The binder covered a largely acidic helix of the target, a GYD domain-containing protein from Amycolatopsis, together with parts of the neighboring loops. It was an 88-residue minibinder that faced this surface with its third and fourth helices.

Target sequence: MPTYRVLVNGKFDHPDADTRARLMAGLDRHQAIGFTEDGLLTYSAHLGAFTFRVTLVGEEERDVLDEAELKVMELLDAKGYPYRDVAGKATCMDDIKIRRR

Starting binder sequence: SIDDLLRELIEQHEKAKEEFKKYAKKNGLSEEEAAQTPKGKFILKFIAVFGRAIGNVRAAIASGNTRPVIQLAEKLISMFKRFAARLQ

Backbone model:
Amino acid sequence: MPTYRVLVNGKFDHPDADTRARLMAGLDRHQAIGFTEDGLLTYSAHLGAFTFRVTLVGEEERDVLDEAELKVMELLDAKGYPYRDVAGKATCMDDIKIRRR
Amino acid sequence: SIDDLLRELIEQHEKAKEEFKKYAKKNGLSEEEAAQTPKGKFILKFIAVFGRAIGNVRAAIASGNTRPVIQLAEKLISMFKRFAARLQ
């Protein structure tokens, strides 16, 4: 069954002062760039946009896109982080050629 | 309205449970066997997330802070409808 790397972009939707303080408090834990099975949320001190990177296995690209978007939405909702403009892009890792040299 | 959204969430939650049973039957699987398949697991994930969303919407109504929960609920309903259409 194919493996995908899914990159989900989004924007924080007018977080209030308490939410901005919590986002800033978490900033140092959200600097890593990479794909994991649990997913990594990344954002900058501007608190404008975020990126979520996750490795998922699925039969179809549409399914892994939906799953990745759901994962990040659940994560943000659990923390009370408002979001908008969430959209993902999937890359099928099984289509990547193995190095020949 | 948020009351209409809650009713829609409850309806889609029940529909997701029905879709799981239909998926199992269509593929000649017991529900236990269907739950071990990738597609079955994904339907079960929708069922779980709908259940949580319903609880979150009810809590948000009680507290008066509904904006974040509306976004999640609307997206969840839309995602499930698209997925269910692919199941047929």
């Amino acid at each position: 069954m194919p493996t995908y790397r899914v990159l989900v972009n989004g924007k924080f939707d007018h977080p209030d002062a308490d939410t901005r303080a919590r986002l800033m408090a978490g900033l140092d834990r959200h600097q890593a760039i990479g794909f994991t099975e649990d997913g990594l949320l990344t954002y900058s001190a501007h608190l404008g946009a975020f990126t979520f990177r996750v490795t998922l296995v699925g039969e179809e690209e549409r399914d892994v896109l939906d799953e990745a978007e759901l994962k990040v939405m659940e994560l943000l909702d659990a923390k009370g982080y408002p979001y908008r403009d969430v959209a993902g892009k999937a890359t099928c890792m099984d289509d990547i050629k193995i190095r020949r040299r | 309205s948020i009351d209409d959204l809650l009713r829609e969430l409850i309806e889609q939650h029940e529909k997701a449970k029905e879709e799981f049973k239909k998926y199992a039957k269509k593929n000649g699987l017991s529900e236990e066997e269907a739950a071990q398949t990738p597609k079955g697991k994904f339907i079960l994930k929708f069922i779980a997330v709908f259940g949580r969303a319903i609880g979150n919407v009810r809590a948000a109504i009680a507290s008066g802070n509904t904006r974040p929960v509306i976004q999640l609920a609307e997206k969840l309903i839309s995602m499930f409808k698209r997925f269910a259409a692919r199941l047929q």

All structures and outcomes reported here were computed by a predictive model, and none was measured in an experiment. Each mutant carried one edit to the binder and was compared with the reference, meaning the best design up to that point.

With F to L at position 83 installed, the binder was predicted to be equivalent to the starting design. F83, on helix 4, had only grazed target D63, and the leucine made no persistent contact. The ring apparently contributed little to the interface, and the starting design remained the reference.

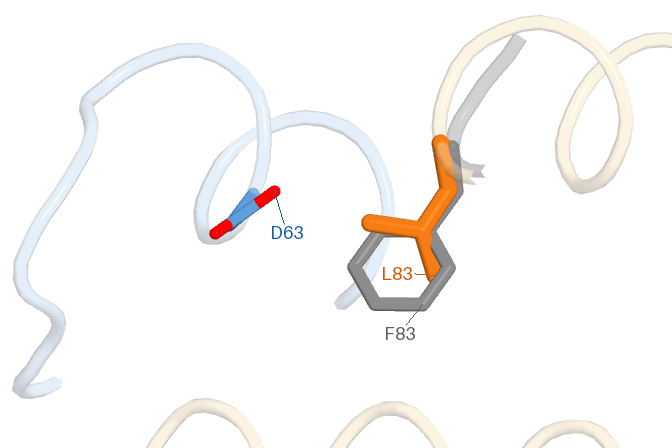
F to L at position 83 near target D63, with the old side chain in gray, the new one in orange and the target residue in blue. In every panel, a dashed line is a polar contact in that particular model; the text follows the consensus of the predictions, so the two can differ.

For M to R at position 79, the model expected binding to fall. M79, on helix 4, had rested against target D66 and L70. The arginine mutant could not be placed reliably on the target, so its contacts were unknown. A charged group may have been hard to accommodate beside L70, even with acidic residues nearby. Methionine was kept.

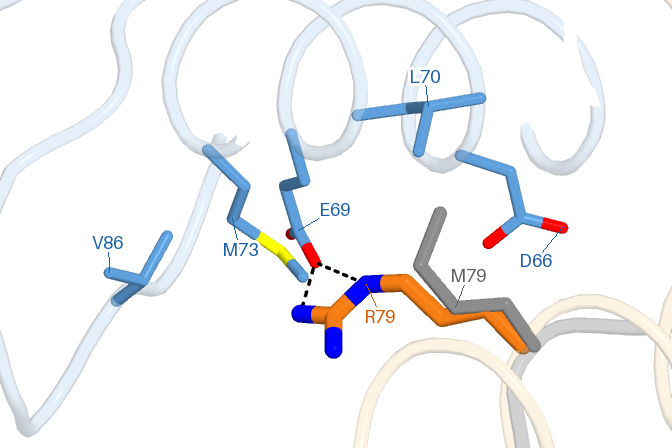
M to R at position 79, with target D66, E69, L70, M73 and V86.

The predicted effect of P to V at position 38 was neutral. P38, on helix 3, had touched target M1, whereas the valine found no lasting partner. Elsewhere, binder P68 came to lie against target D13. The M1 contact seemed dispensable or easily offset, and the edit was not carried forward.

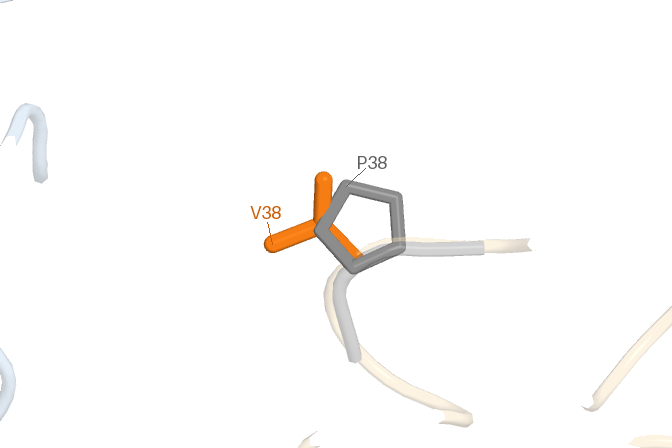
P to V at position 38, with the old binder overlaid on the new pose and no target residue near enough to draw.

With K to L at position 45, the modelled binder was far superior. K45, on helix 3, had lain against target L70 while holding its positive charge close to that of target K71. The leucine kept the L70 contact and also packed against target K71 and E74. The edit probably relieved charge repulsion while supplying a nonpolar surface suited to the hydrocarbon stems of those long side chains. This mutant became the reference.

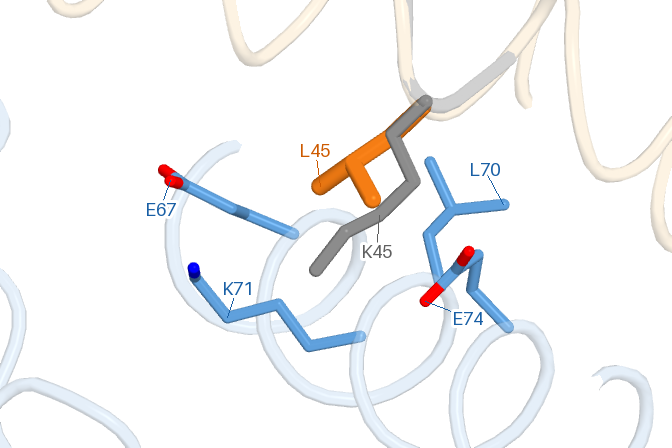
K to L at position 45, with the old binder overlaid on the new pose and target E67, L70, K71 and E74 shown.

For M to T at position 79, binding was expected to weaken. Methionine had reached both D66 and L70 of the target, but threonine reached only D66. Binder V49 also lost its contact with target M73, and binder R86 replaced R82 beside target R62. The short, branched, polar side chain was probably unable to fill the space next to L70, and M79 was again retained.

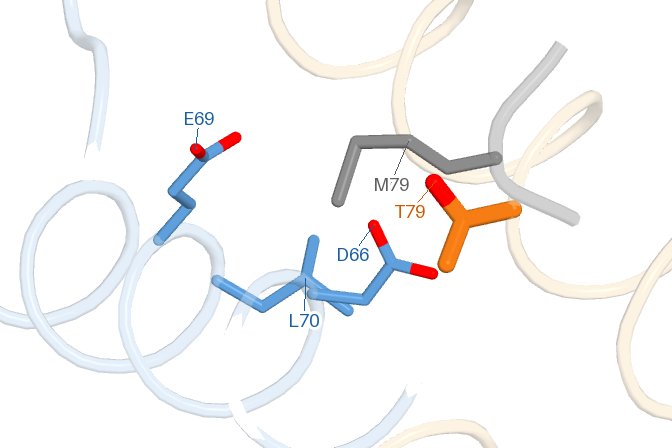
M to T at position 79, with target D66, E69 and L70.

The computed effect of R to I at position 52 was neutral. In the reference, R52 on helix 3 lay against target D77, and the isoleucine did the same. A positive charge thus appeared unnecessary here despite the acidic surroundings, although removing it was not enough to help. The reference was unchanged.

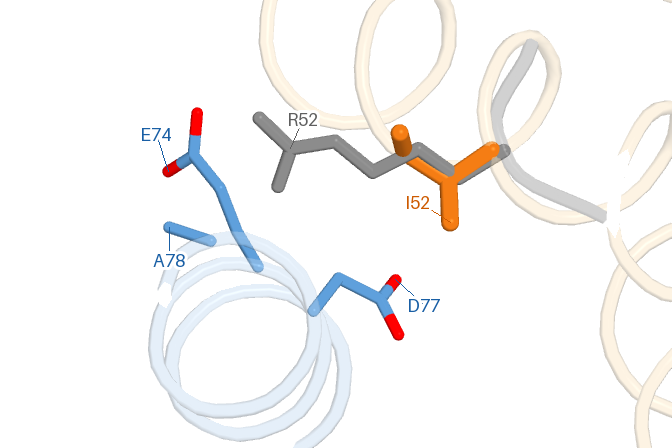
R to I at position 52, with target E74, D77 and A78.

With R to L at position 52 in place, the binder was predicted to be superior. The leucine preserved the arginine's contact with target D77 and added one with target E74. Binder N56 gained a hydrogen bond to D77, while binder L72 lost contact with target M73. Since the similarly nonpolar isoleucine had not helped, shape was the likely difference: leucine branches farther from the backbone and is generally better suited to a helix. L52 was carried forward.

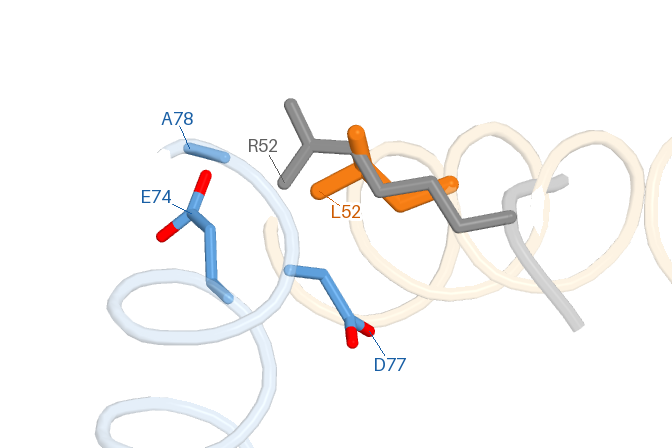
R to L at position 52, with target E74, D77 and A78.

For A to S at position 53, the model expected binding to rise. Neither the alanine nor the serine at this helix 3 position held a stable contact with the target, so the contacts did not explain the gain. S53 joined L45 and L52 in the reference.

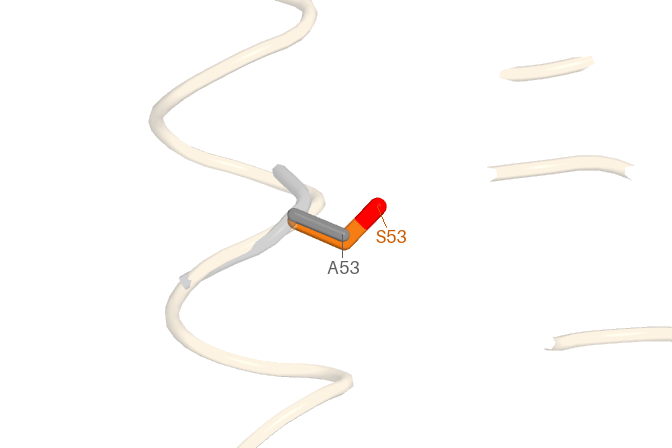
A to S at position 53, with no target residue near enough to draw.

Judged against that reference, F to L at position 42 had a neutral effect on predicted binding. F42, on helix 3, had covered target D66, E67 and L70. The leucine kept D66 and E67 but traded L70 for D63. Among other shifts, binder K39 gained a salt bridge with target D63 and binder R82 lost one with target D66. These exchanges may have cancelled out, and F42 stayed.

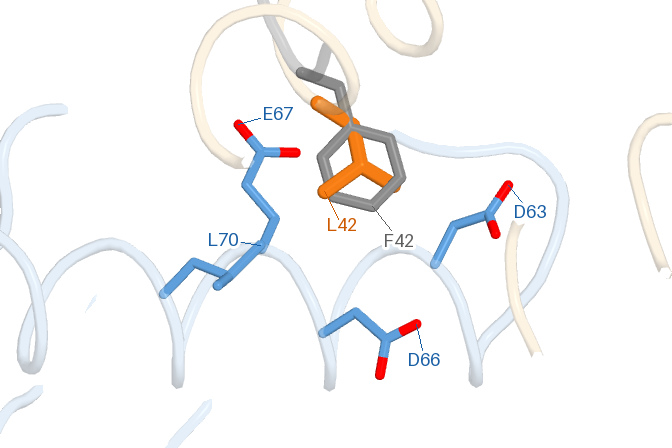
F to L at position 42, with target D63, D66, E67 and L70.

With L to P at position 72 installed, the model rated the binder superior. Both side chains, on helix 4, lay against Y83 in a target loop, and the contacts changed elsewhere. Binder R67 gained a salt bridge with target D13, binder Q71 met target R84, and the hydrogen bond from binder N56 moved from the side chain of target D77 to its backbone. Binder L45 and V49 lost contact with target K71 and M73, respectively. Proline usually disrupts helices, but here it may have adjusted the backbone in a way that favored the target's loops. P72 was adopted.

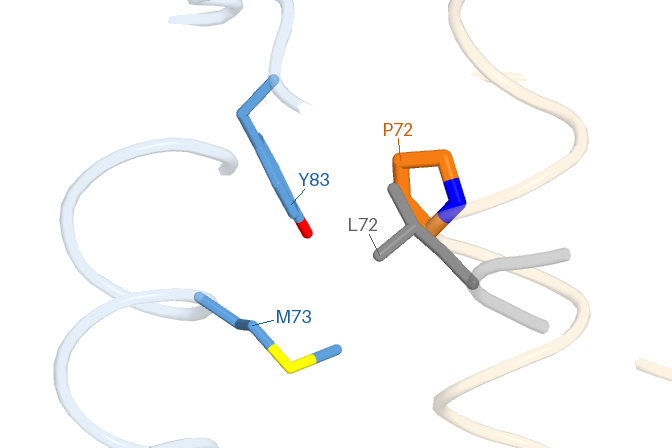
L to P at position 72, with target M73 and Y83.

For F to N at position 42, binding was expected to hold. Of the ring's target partners, D66, E67 and L70, the asparagine kept only E67, but it formed a hydrogen bond to the backbone of target D63. Binder K39 and R86 gained salt bridges with target D63 and D66, respectively, while binder L45 lost target E74 and binder M79 lost D66. Polar contacts seemed to make up for the reduced packing, and the reference stood.

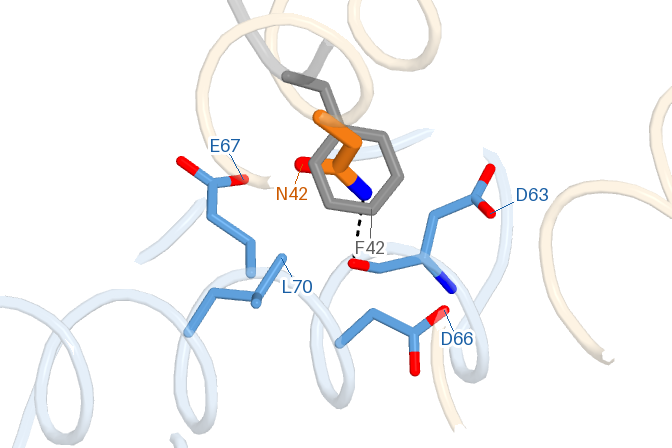
F to N at position 42, with target D63, D66, E67 and L70.

The modelled effect of F to W at position 46 was neutral. F46, on helix 3, had rested on target L70, and the larger tryptophan reached target D66 as well. Binder R86 gained a salt bridge with D66, but binder F42 lost L70 and binder K75 lost target M73. The added bulk appeared to redistribute contacts without net benefit, and F46 was kept.

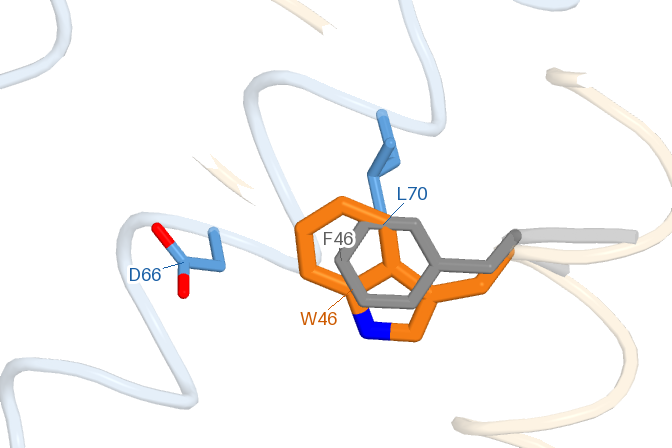
F to W at position 46, with target D66 and L70.

With S to A at position 53, which restored the starting residue, the binder was predicted to be equivalent. Both side chains only brushed target D77. The earlier advantage of serine was therefore not reproduced once P72 was present, which suggested that it depended on context or was not robust. S53 remained in the reference.

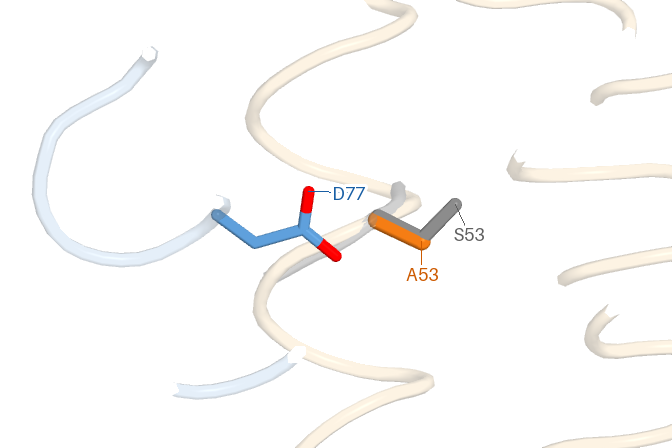
S to A at position 53, with target D77.

For F to Y at position 46, the model expected binding to stay level. The tyrosine lay against target L70 as the phenylalanine had, and its hydroxyl found no partner on the target. The aromatic ring common to both presumably did the same job in each case, and the edit was not retained.

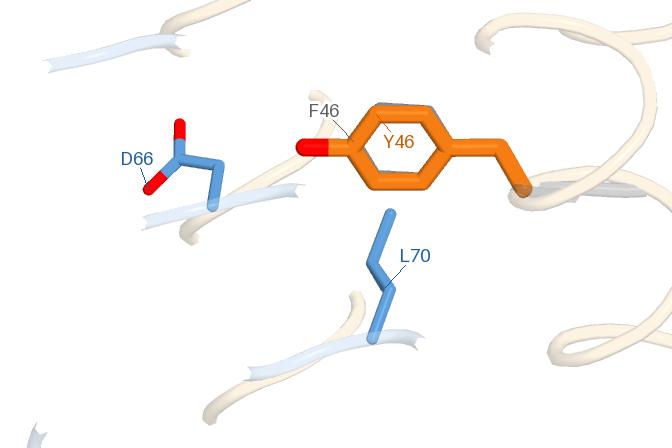
F to Y at position 46, with target D66 and L70.

The effect of K to R at position 75 on computed binding was neutral. K75, on helix 4, had formed a salt bridge with target E69, packed against target M73 and V86, and donated a hydrogen bond to the V86 backbone. The arginine kept the salt bridge and lay against E69 and V86, but gave up the hydrogen bond and M73, which binder V49 now touched. A long, positive side chain of either kind seemed adequate, and K75 stayed.

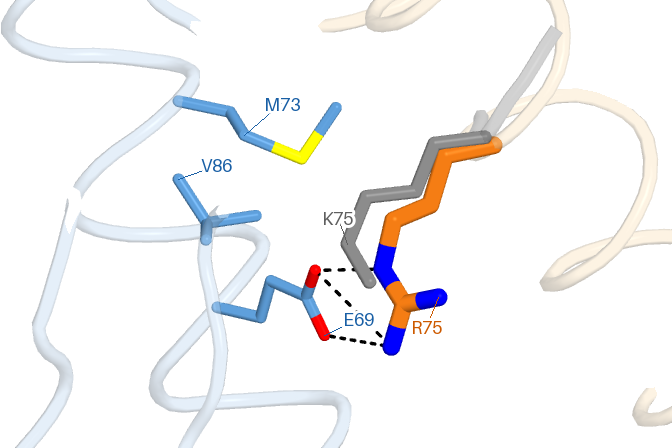
K to R at position 75, with target E69, M73 and V86.

With S to H at position 53 in place, the modelled binder was equivalent to the reference. Whereas the serine had scarcely reached target D77, the histidine both packed against it and formed a hydrogen bond with it. Binder N56 and R67 gained hydrogen bonds to target D77 and H14, respectively, while binder L52 lost its contact with D77. The new bonds may only have repaid that loss and the cost of displacing water. The edit was set aside.

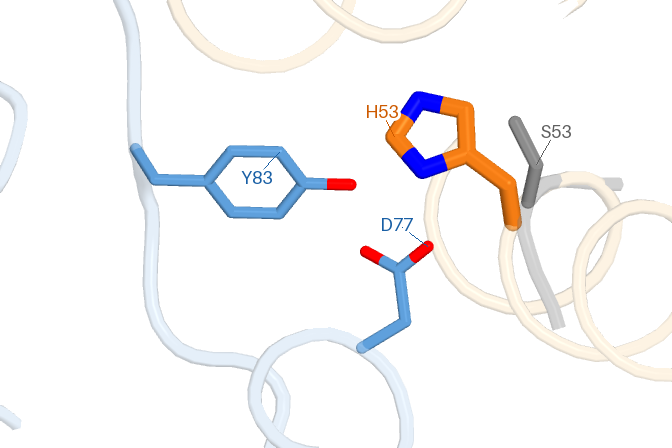
S to H at position 53, with target D77 and Y83.

For F to M at position 42, binding was predicted to hold. Like leucine earlier, the methionine retained target D66 and E67 and exchanged L70 for D63. Binder R86 gained a salt bridge with D66, and binder L45 lost contact with target E74. The position again appeared not to require an aromatic ring, and the reference was unchanged.

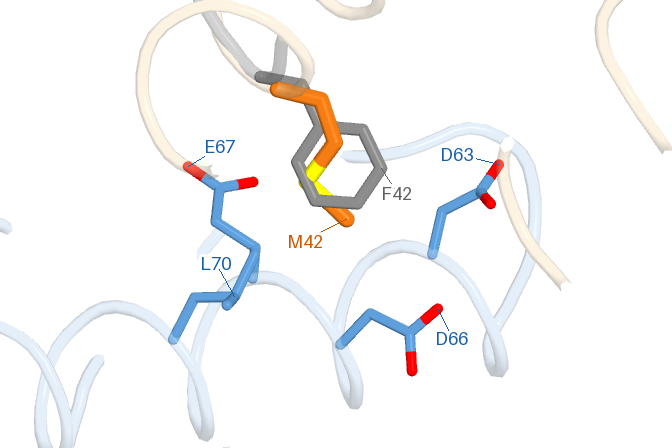
F to M at position 42, with target D63, D66, E67 and L70.

The predicted effect of R to E at position 86 was neutral. R86, on helix 4, had formed a salt bridge with target D63 while lying against the similarly charged target R62. The glutamate lost both interactions and placed its negative charge near D63. Binder R82 meanwhile gained a salt bridge with target D66 and approached R62. With opposite charges adjacent on the target, either charge on the binder probably met some repulsion. R86 was kept.

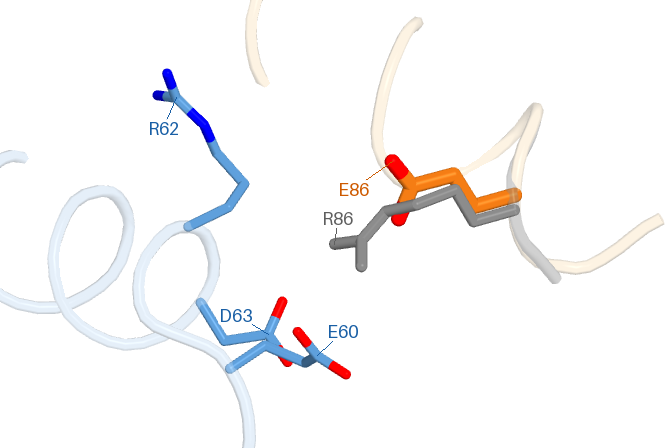
R to E at position 86, with target E60, R62 and D63.

The best design overall combined K to L at position 45, R to L at position 52, A to S at position 53 and L to P at position 72. It was predicted to bind far better than the starting design, and its interface was modelled with confidence.

Final binder sequence: SIDDLLRELIEQHEKAKEEFKKYAKKNGLSEEEAAQTPKGKFILLFIAVFGLSIGNVRAAIASGNTRPVIQPAEKLISMFKRFAARLQ

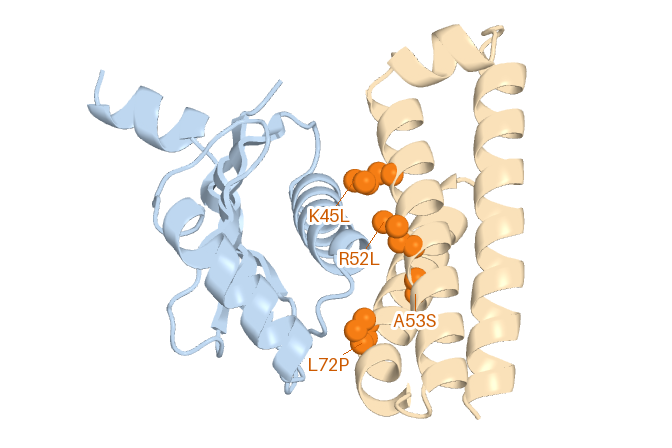
The final complex, with the target in pale blue, the binder in pale orange and the side chains that differ from the start as orange spheres.

Taken together, the predictions favored nonpolar packing along the target helix despite its many charges. On binder helix 3, they preferred leucine at position 45, against target L70 and E74, and leucine at position 52, against target E74, D77 and A78. Position 46 accepted each aromatic residue tried, and position 42 tolerated aromatic, aliphatic and polar side chains. Binder N56 supplied a hydrogen bond to the target backbone but was never varied, and the case for serine at position 53 was mixed.

On binder helix 4, the predictions favored a long nonpolar methionine at position 79, spanning target D66 and L70, and proline at position 72, beside target Y83. Lysine and arginine served about equally at position 75, opposite target E69, while position 86 accepted either charge. The features to avoid were a positive charge at position 45, next to target K71, and a charged or short polar residue at position 79.